# Designing a nanobody against ribosome-binding factor A

The target is ribosome-binding factor A from a Cloacimonadota bacterium: MSSIRIMRLQKELGRLFNAVINNKIRDPRLQWISFSAIKLSSDMQYAKVYFTFMNEKETPESLTKLLTRSSGVFKKEIATAKMMRIIPELTFIYDSVEEEAGKLDKIFAKIEKEKKDY

The starting nanobody, numbered sequentially along its chain, is: QVQLVESGGGLVQPGGSLRLSCVASGFTFGTYPVNWFRQAPGKEREFVAGVNNRGTSTYYADSVKGRFTVSRDDAKNTVYLQMNSLKPEDTGVYYCKRLDFESGGYLWGQGTQVTVSS

Predicted starting complex, target first:
């Protein structure tokens, strides 16, 4: 699969996942989540799903567990949309940049460096 | 390209009110949480208020609770910040922030100046 097709698929998955969290998941603890990026492995069997949130009652650890328990909903929607032949395993990863937004002017270059692929 | 443009700032006396708007232009998919930040001269940018992806829940910094109200109108791609009982300490440049999934980064507006003085 070409790198252009992989990048387009990652963008489509991001749109799907943000729609799913908005429309299909009713747990109020998850309604502050935005998915910031989806990174597929080269064989497309694994997906890293990056998320942010703003809810002081929850922790990254608790939300990661809730999202992981909800993996089946996301996988079902991928299958229903017929986006992929092989449905990837999902790993939800917290993107801490959102919590420190008030310090972003000084940290912004660091955030862009952290997004670089080495 | 998606842009955020803040407006509605100005000079107001203590105890007054202002309504800020954050308008998104360009193509956007899904609904995302949107956050307001502010920055006073010589200070770091600080969180003010946020609204979740559905517009059903809001979160406020302690310094503005009870005085500010955030809301959204997704049909107009607009988020509002109603600021009541303004204090000189609320003076600063107000920014809205949303995740821009298409670019893989965070989208900030240029800011709108709010000045509270007699």
């Amino acid at each position: 699969m070409s790198s252009i097709r992989i990048m387009r698929l990652q963008k489509e998955l991001g749109r799907l996942f943000n729609a799913v969290i908005n429309n299909k998941i009713r747990d109020p603890r998850l309604q502050w989540i935005s998915f910031s990026a989806i990174k597929l492995s080269s064989d497309m069997q694994y997906a890293k799903v990056y998320f942010t949130f703003m809810n002081e009652k929850e922790t990254p650890e608790s939300l990661t567990k809730l999202l992981t328990r909800s993996s089946g909903v996301f996988k079902k929607e991928i299958a229903t949309a017929k986006m992929m032949r092989i449905i990837p395993e999902l790993t939800f990863i917290y993107d801490s940049v959102e919590e420190e937004a008030g310090k972003l002017d000084k940290i912004f270059a660091k955030i862009e460096k952290e997004k670089k692929d080495y | 390209q998606v842009q955020l443009v803040e407006s509605g700032g100005g000079l107001v006396q203590p105890g007054g009110s202002l309504r800020l708007s954050c308008v998104a232009s360009g193509f956007t998919f899904g609904t995302y949480p949107v956050n307001w930040f502010r920055q006073a001269p010589g200070k770091e940018r600080e969180f003010v208020a946020g609204v979740n992806n559905r517009g059903t829940s809001t979160y406020y910094a302690d310094s503005v609770k009870g005085r500010f109200t955030v809301s959204r109108d997704d049909a107009k791609n607009t988020v509002y910040l109603q600021m009541n009982s303004l204090k000189p300490e609320d003076t600063g440049v107000y920014y809205c922030k949303r995740l821009d999934f298409e670019s893989g980064g965070y989208l900030w507006g240029q800011g709108t100046q709010v000045t509270v003085s007699s």

All structures and outcomes here are computed predictions, and none has been tested by experiment.

## The binder's CDR1 and CDR3 loops

Q: Does the N35R variant hold on to the target more tightly?

A: Seemingly not; its predicted grip loosens. The binder's N35, in CDR1, only grazes target M54. With arginine there, the model cannot place the binder reliably, perhaps because the long, charged side chain does not fit. The starting design stays.

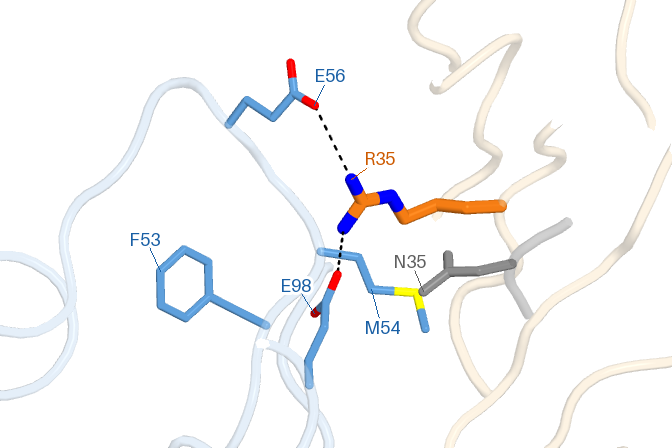
N35R near target F53, M54, E56 and E98, with the old side chain gray, the new one orange and target residues blue. These views use one predicted model apiece and draw its polar contacts as dashes; some don't hold up in repeat predictions, and the text doesn't count them.

Q: Good or bad for binding: G105P?

A: Bad, in the prediction. The binder's G105, in CDR3, has no lasting contact with the target, yet proline leaves the binding pose uncertain. Proline restricts the backbone, so the loop may need a shape that glycine allows.

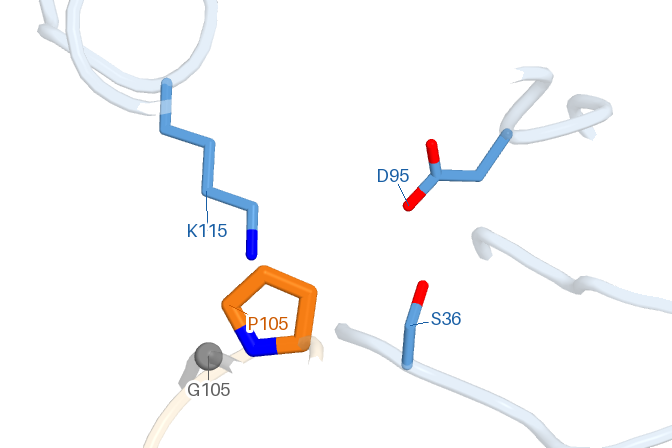
G105P, laid onto the earlier design's pose, with target S36, D95 and K115.

Q: Could you help me understand how G30V affects recognition of the target?

A: Predicted recognition improves greatly. Glycine at this CDR1 position makes no stable contact, whereas valine rests against N18 and A19 on a target helix, plausibly covering a bare patch with its small nonpolar side chain.

The pose also shifts. Binder P33 now meets target M54, binder N35 hydrogen-bonds to the M54 backbone, and binder N52 reaches target Q31. Binder F47 and Y106 leave target M54 and V97 respectively, and binder Y59 loses its hydrogen bond to target E56. This becomes the best design so far.

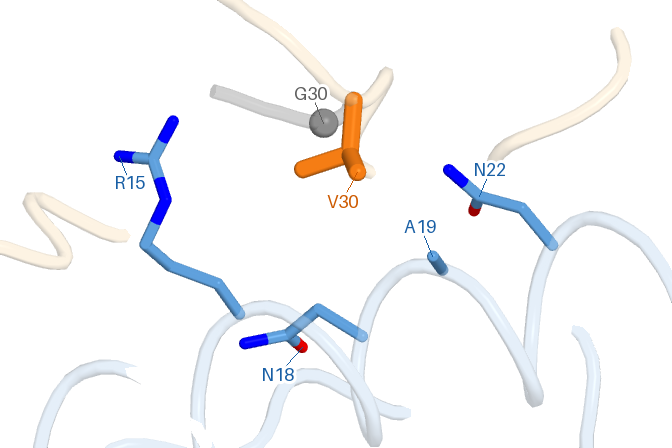
G30V beside target R15, N18, A19 and N22.

Q: Does E102D make this a better binder?

A: No, it is predicted to be about the same. Both residues hydrogen-bond to target K11 through the CDR3 backbone, which a shorter acidic side chain need not disturb. E102 stays.

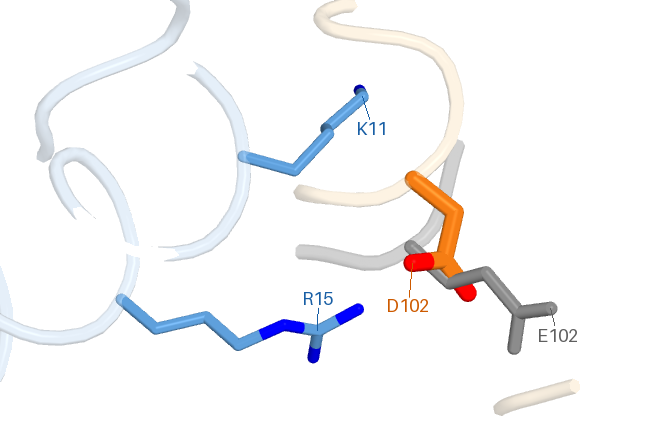
E102D with target K11 and R15.

Q: What does S103L do to affinity?

A: It lowers the predicted affinity. Neither serine nor leucine at this CDR3 position touches the target consistently, so the contacts do not explain the loss.

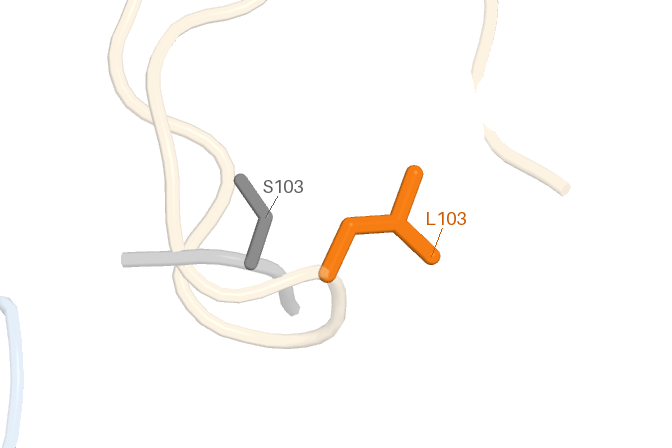
S103L, with no target residue close enough to draw.

Q: What does P33A do to binding?

A: It sharply weakens predicted binding. The binder's P33, in CDR1, lies against target W32 and M54, while alanine reaches only W32. Binder F101 gains target F35 but leaves R15, binder V30 leaves target A19, and binder E102 loses its backbone bond to target K11. Proline probably both fills nonpolar space and holds the loop in shape.

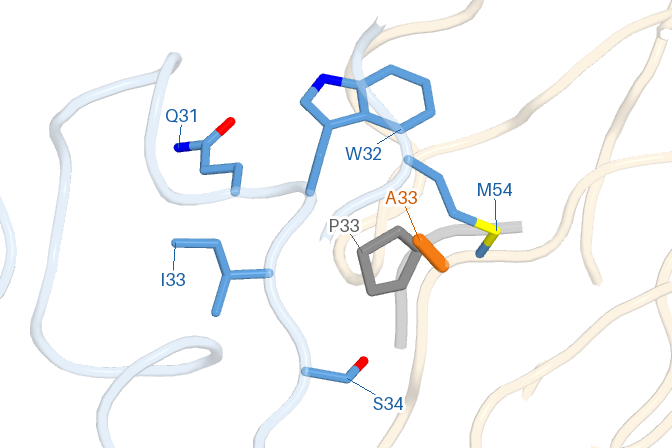
P33A with target Q31, W32, I33, S34 and M54.

## The target's strands and neighbouring loops

Q: Does the Y59L variant hold on more tightly?

A: Seemingly yes; its modelled grip tightens. In the current pose, Y59 in the binder's CDR2 touches only target K57. Leucine keeps that contact and adds target W32 and N55, while binder S57 also settles against W32. A compact, branched side chain may nestle between these target loops better than a flat ring. Y59L joins G30V in the best design so far.

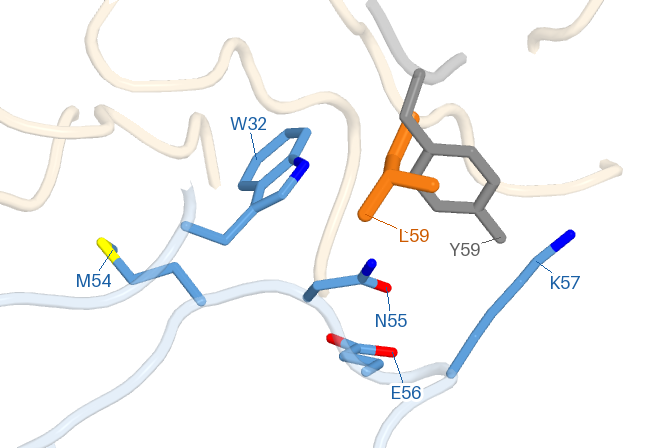
Y59L with target W32, M54, N55, E56 and K57.

Q: Good or bad for binding: L99F?

A: Good, and by a large predicted margin. Leucine at this CDR3 position covers target S34 and S36, and phenylalanine extends the contact to F35 and T52. Its broad ring seems well suited to lying across these strand residues. The gain comes even though binder Y32 leaves target N18, and binder F101 and E102 lose their backbone hydrogen bonds to target K11. L99F is carried forward too.

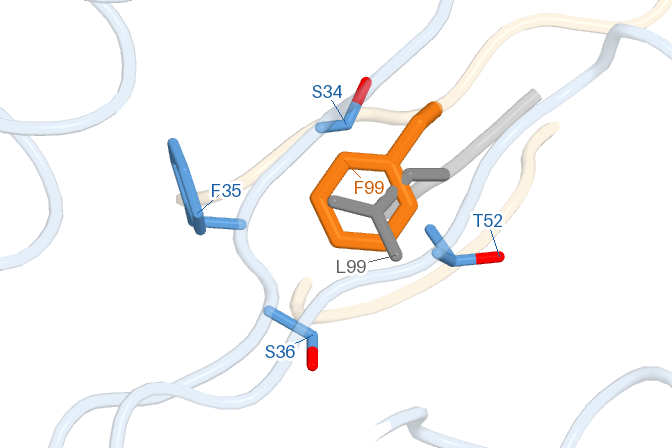
L99F with target S34, F35, S36 and T52.

Q: I wonder how Y32W affects recognition of the target?

A: Predicted recognition looks essentially the same. The binder's Y32, in CDR1, leans on target S34. Tryptophan adds target N18, but binder F99 loses target F35, so the changes may cancel. Y32 stays.

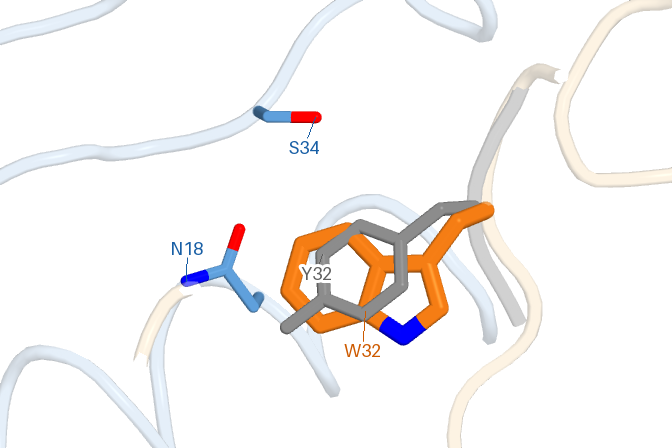
Y32W with target N18 and S34.

Q: Does N53T make this a better binder?

A: No, the prediction is much the same. The binder's N53, in CDR2, touches target Q31 and hydrogen-bonds to its backbone through both side chain and main chain. Threonine keeps the main-chain bond and the packing, gives up the side-chain bond and reaches target I21. Binder N52, R54 and S57 gain contacts with target P28, N22 and W32 respectively. It looks like an even trade, and N53 stays.

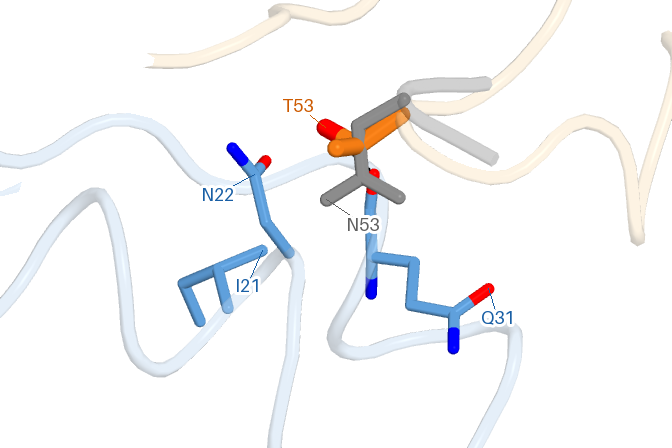
N53T with target I21, N22 and Q31.

Q: What does G50L do to affinity?

A: It lowers the predicted affinity a great deal. The binder's G50, in CDR2, just brushes target W32. Leucine presses against target W32 and M54, but binder N35 loses its hydrogen bond to the M54 backbone. The added bulk probably crowds a spot that already fits closely.

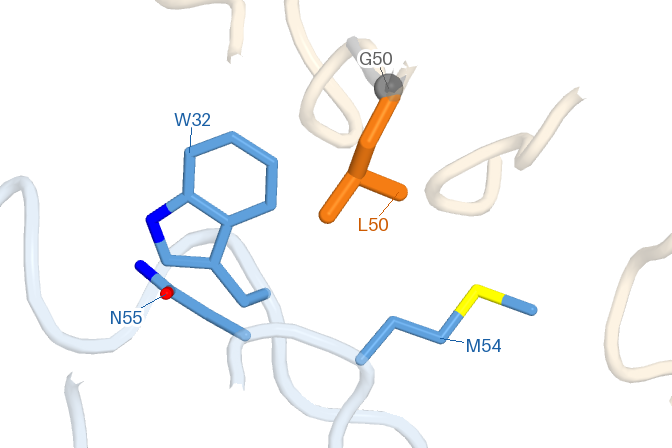
G50L with target W32, M54 and N55.

Q: What does F99S do to binding?

A: It greatly weakens predicted binding. Serine hydrogen-bonds to target T52, and binder T31 gains a backbone bond to target N22, but the ring's packing across target S34, F35, S36 and T52 is gone. With phenylalanine ahead of both leucine and serine, broad nonpolar coverage appears to be what counts here, even over mostly polar residues.

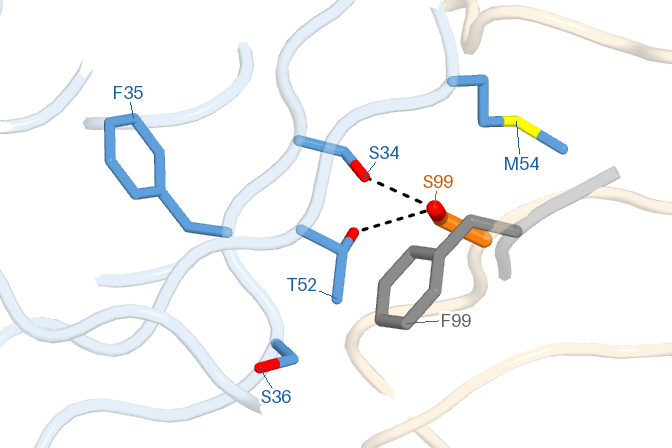
F99S with target S34, F35, S36, T52 and M54.

## Around the target's helix and Q31 loop

Q: Does the Y32A variant hold on more tightly?

A: Seemingly not; its predicted grip loosens. Alanine loses the tyrosine's contact with target S34, while binder V30 slips off target A19 and binder F101 off target S36. New hydrogen bonds from binder T31 and N53 to target N22 do not compensate. Since tryptophan is tolerated, the position seems to need bulk, with either aromatic side chain serving.

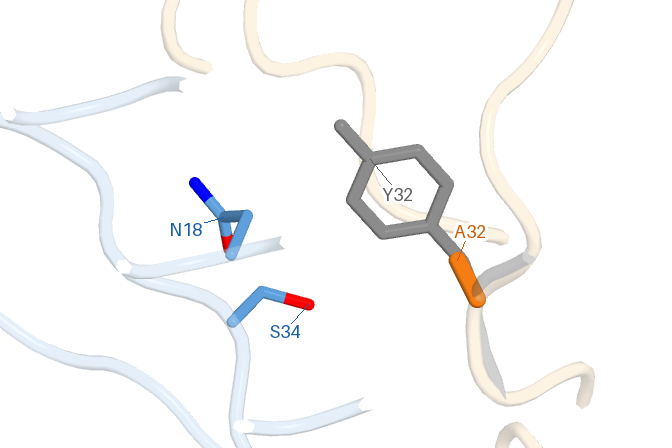
Y32A with target N18 and S34.

Q: Good or bad for binding: T56I?

A: Neither, in the prediction. The binder's T56, in CDR2, hydrogen-bonds to target Q31. Isoleucine has no hydroxyl and makes only glancing contact, which suggests that this bond contributes little. T56 stays.

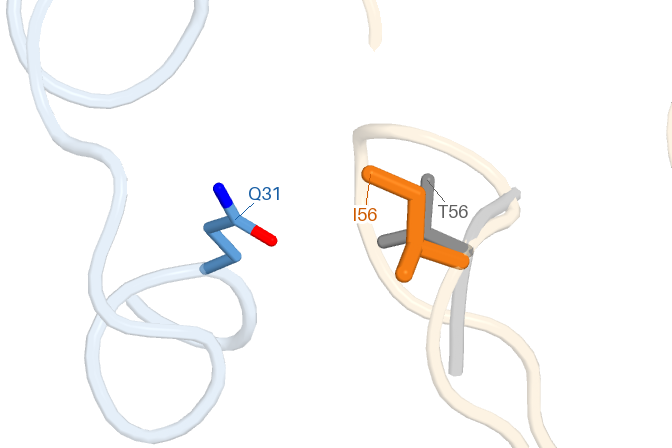
T56I with target Q31.

Q: Could you explain the effect of F101N on recognition?

A: Predicted recognition suffers. The binder's F101, in CDR3, lies against K11, G14 and R15 of the target helix and S36 of a strand. Because G14 has no side chain, it probably leaves room for a ring. Asparagine swaps this packing for a hydrogen bond to target N18.

Binder Y32 regains target N18, and binder E102 regains its backbone bond to target K11. However, E102 loses its salt bridge to target R15, and binder R54 leaves target Q31.

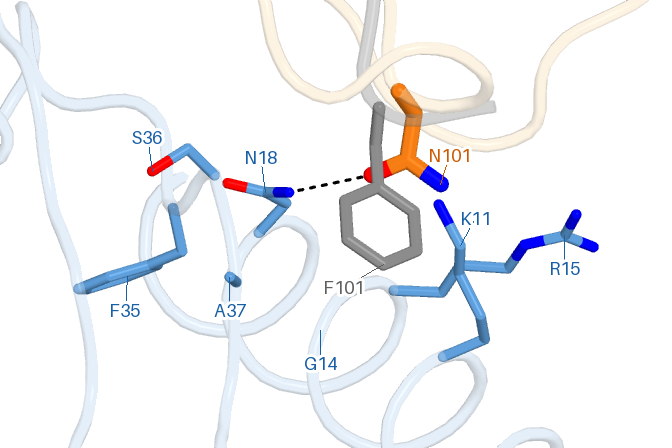
F101N with target K11, G14, R15, N18, F35, S36 and A37.

Q: Does N52L make this a better binder?

A: No, it is predicted to be a far worse one. Both side chains at this CDR2 position touch target Q31 and W32, but only asparagine hydrogen-bonds to Q31. CDR1 also loosens, with binder V30 leaving target N18 and A19 and binder T31 losing its hydrogen bond to target N22. The asparagine may help align both binder loops.

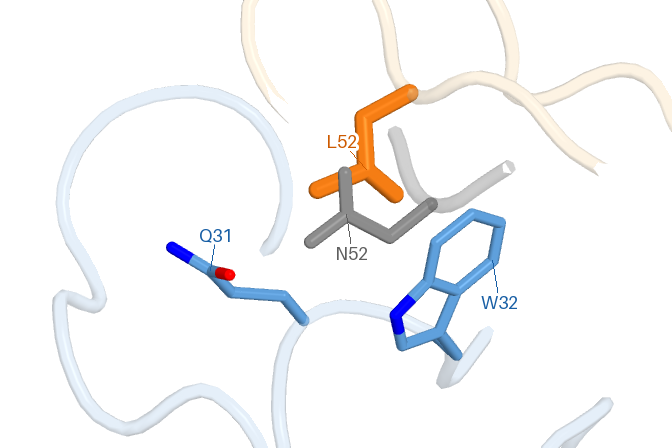
N52L with target Q31 and W32.

## What this target wants

The best design overall carries G30V, Y59L and L99F. It is predicted to bind far better than the starting nanobody, with a confidently modelled interface.

Its sequence is: QVQLVESGGGLVQPGGSLRLSCVASGFTFVTYPVNWFRQAPGKEREFVAGVNNRGTSTLYADSVKGRFTVSRDDAKNTVYLQMNSLKPEDTGVYYCKRFDFESGGYLWGQGTQVTVSS

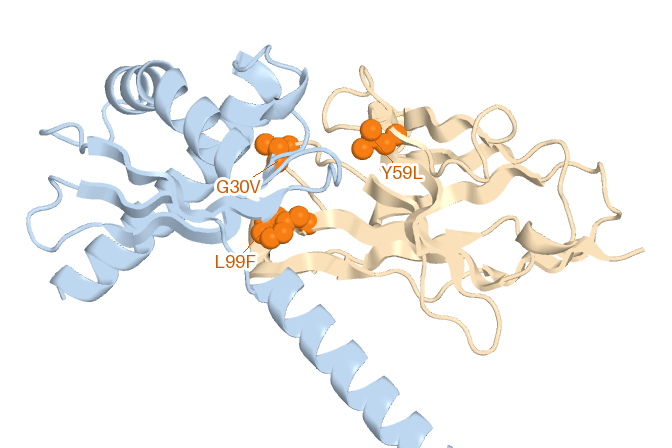
The final complex, with the target pale blue, the binder pale orange and side chains that differ from the start as orange spheres.

The predictions favor nonpolar side chains sized to each patch. On the binder, that means valine at 30 against target N18 and A19, proline at 33 against target W32 and M54, and leucine at 59 against target W32, N55 and K57. They favor aromatic rings at binder 99 over the target strands, at 101 against the helix, and at 32 beside target S34.

Among polar residues, they favor keeping binder N52 for its hydrogen bond to target Q31, and N35, which bonds to the target M54 backbone. Salt bridges from binder K97 to target E98 and from binder E102 to target R15 accompany this packing. Binder positions 53, 56 and 102 tolerate the substitutions tried, without gain.

The predictions argue against trading the binder's rings for small side chains, even ones that hydrogen-bond, and against alanine at 33 or leucine at 52. They also disfavor bulk at 35 and 50, leucine at 103 and proline at 105, although the original residues there touch the target lightly or not at all.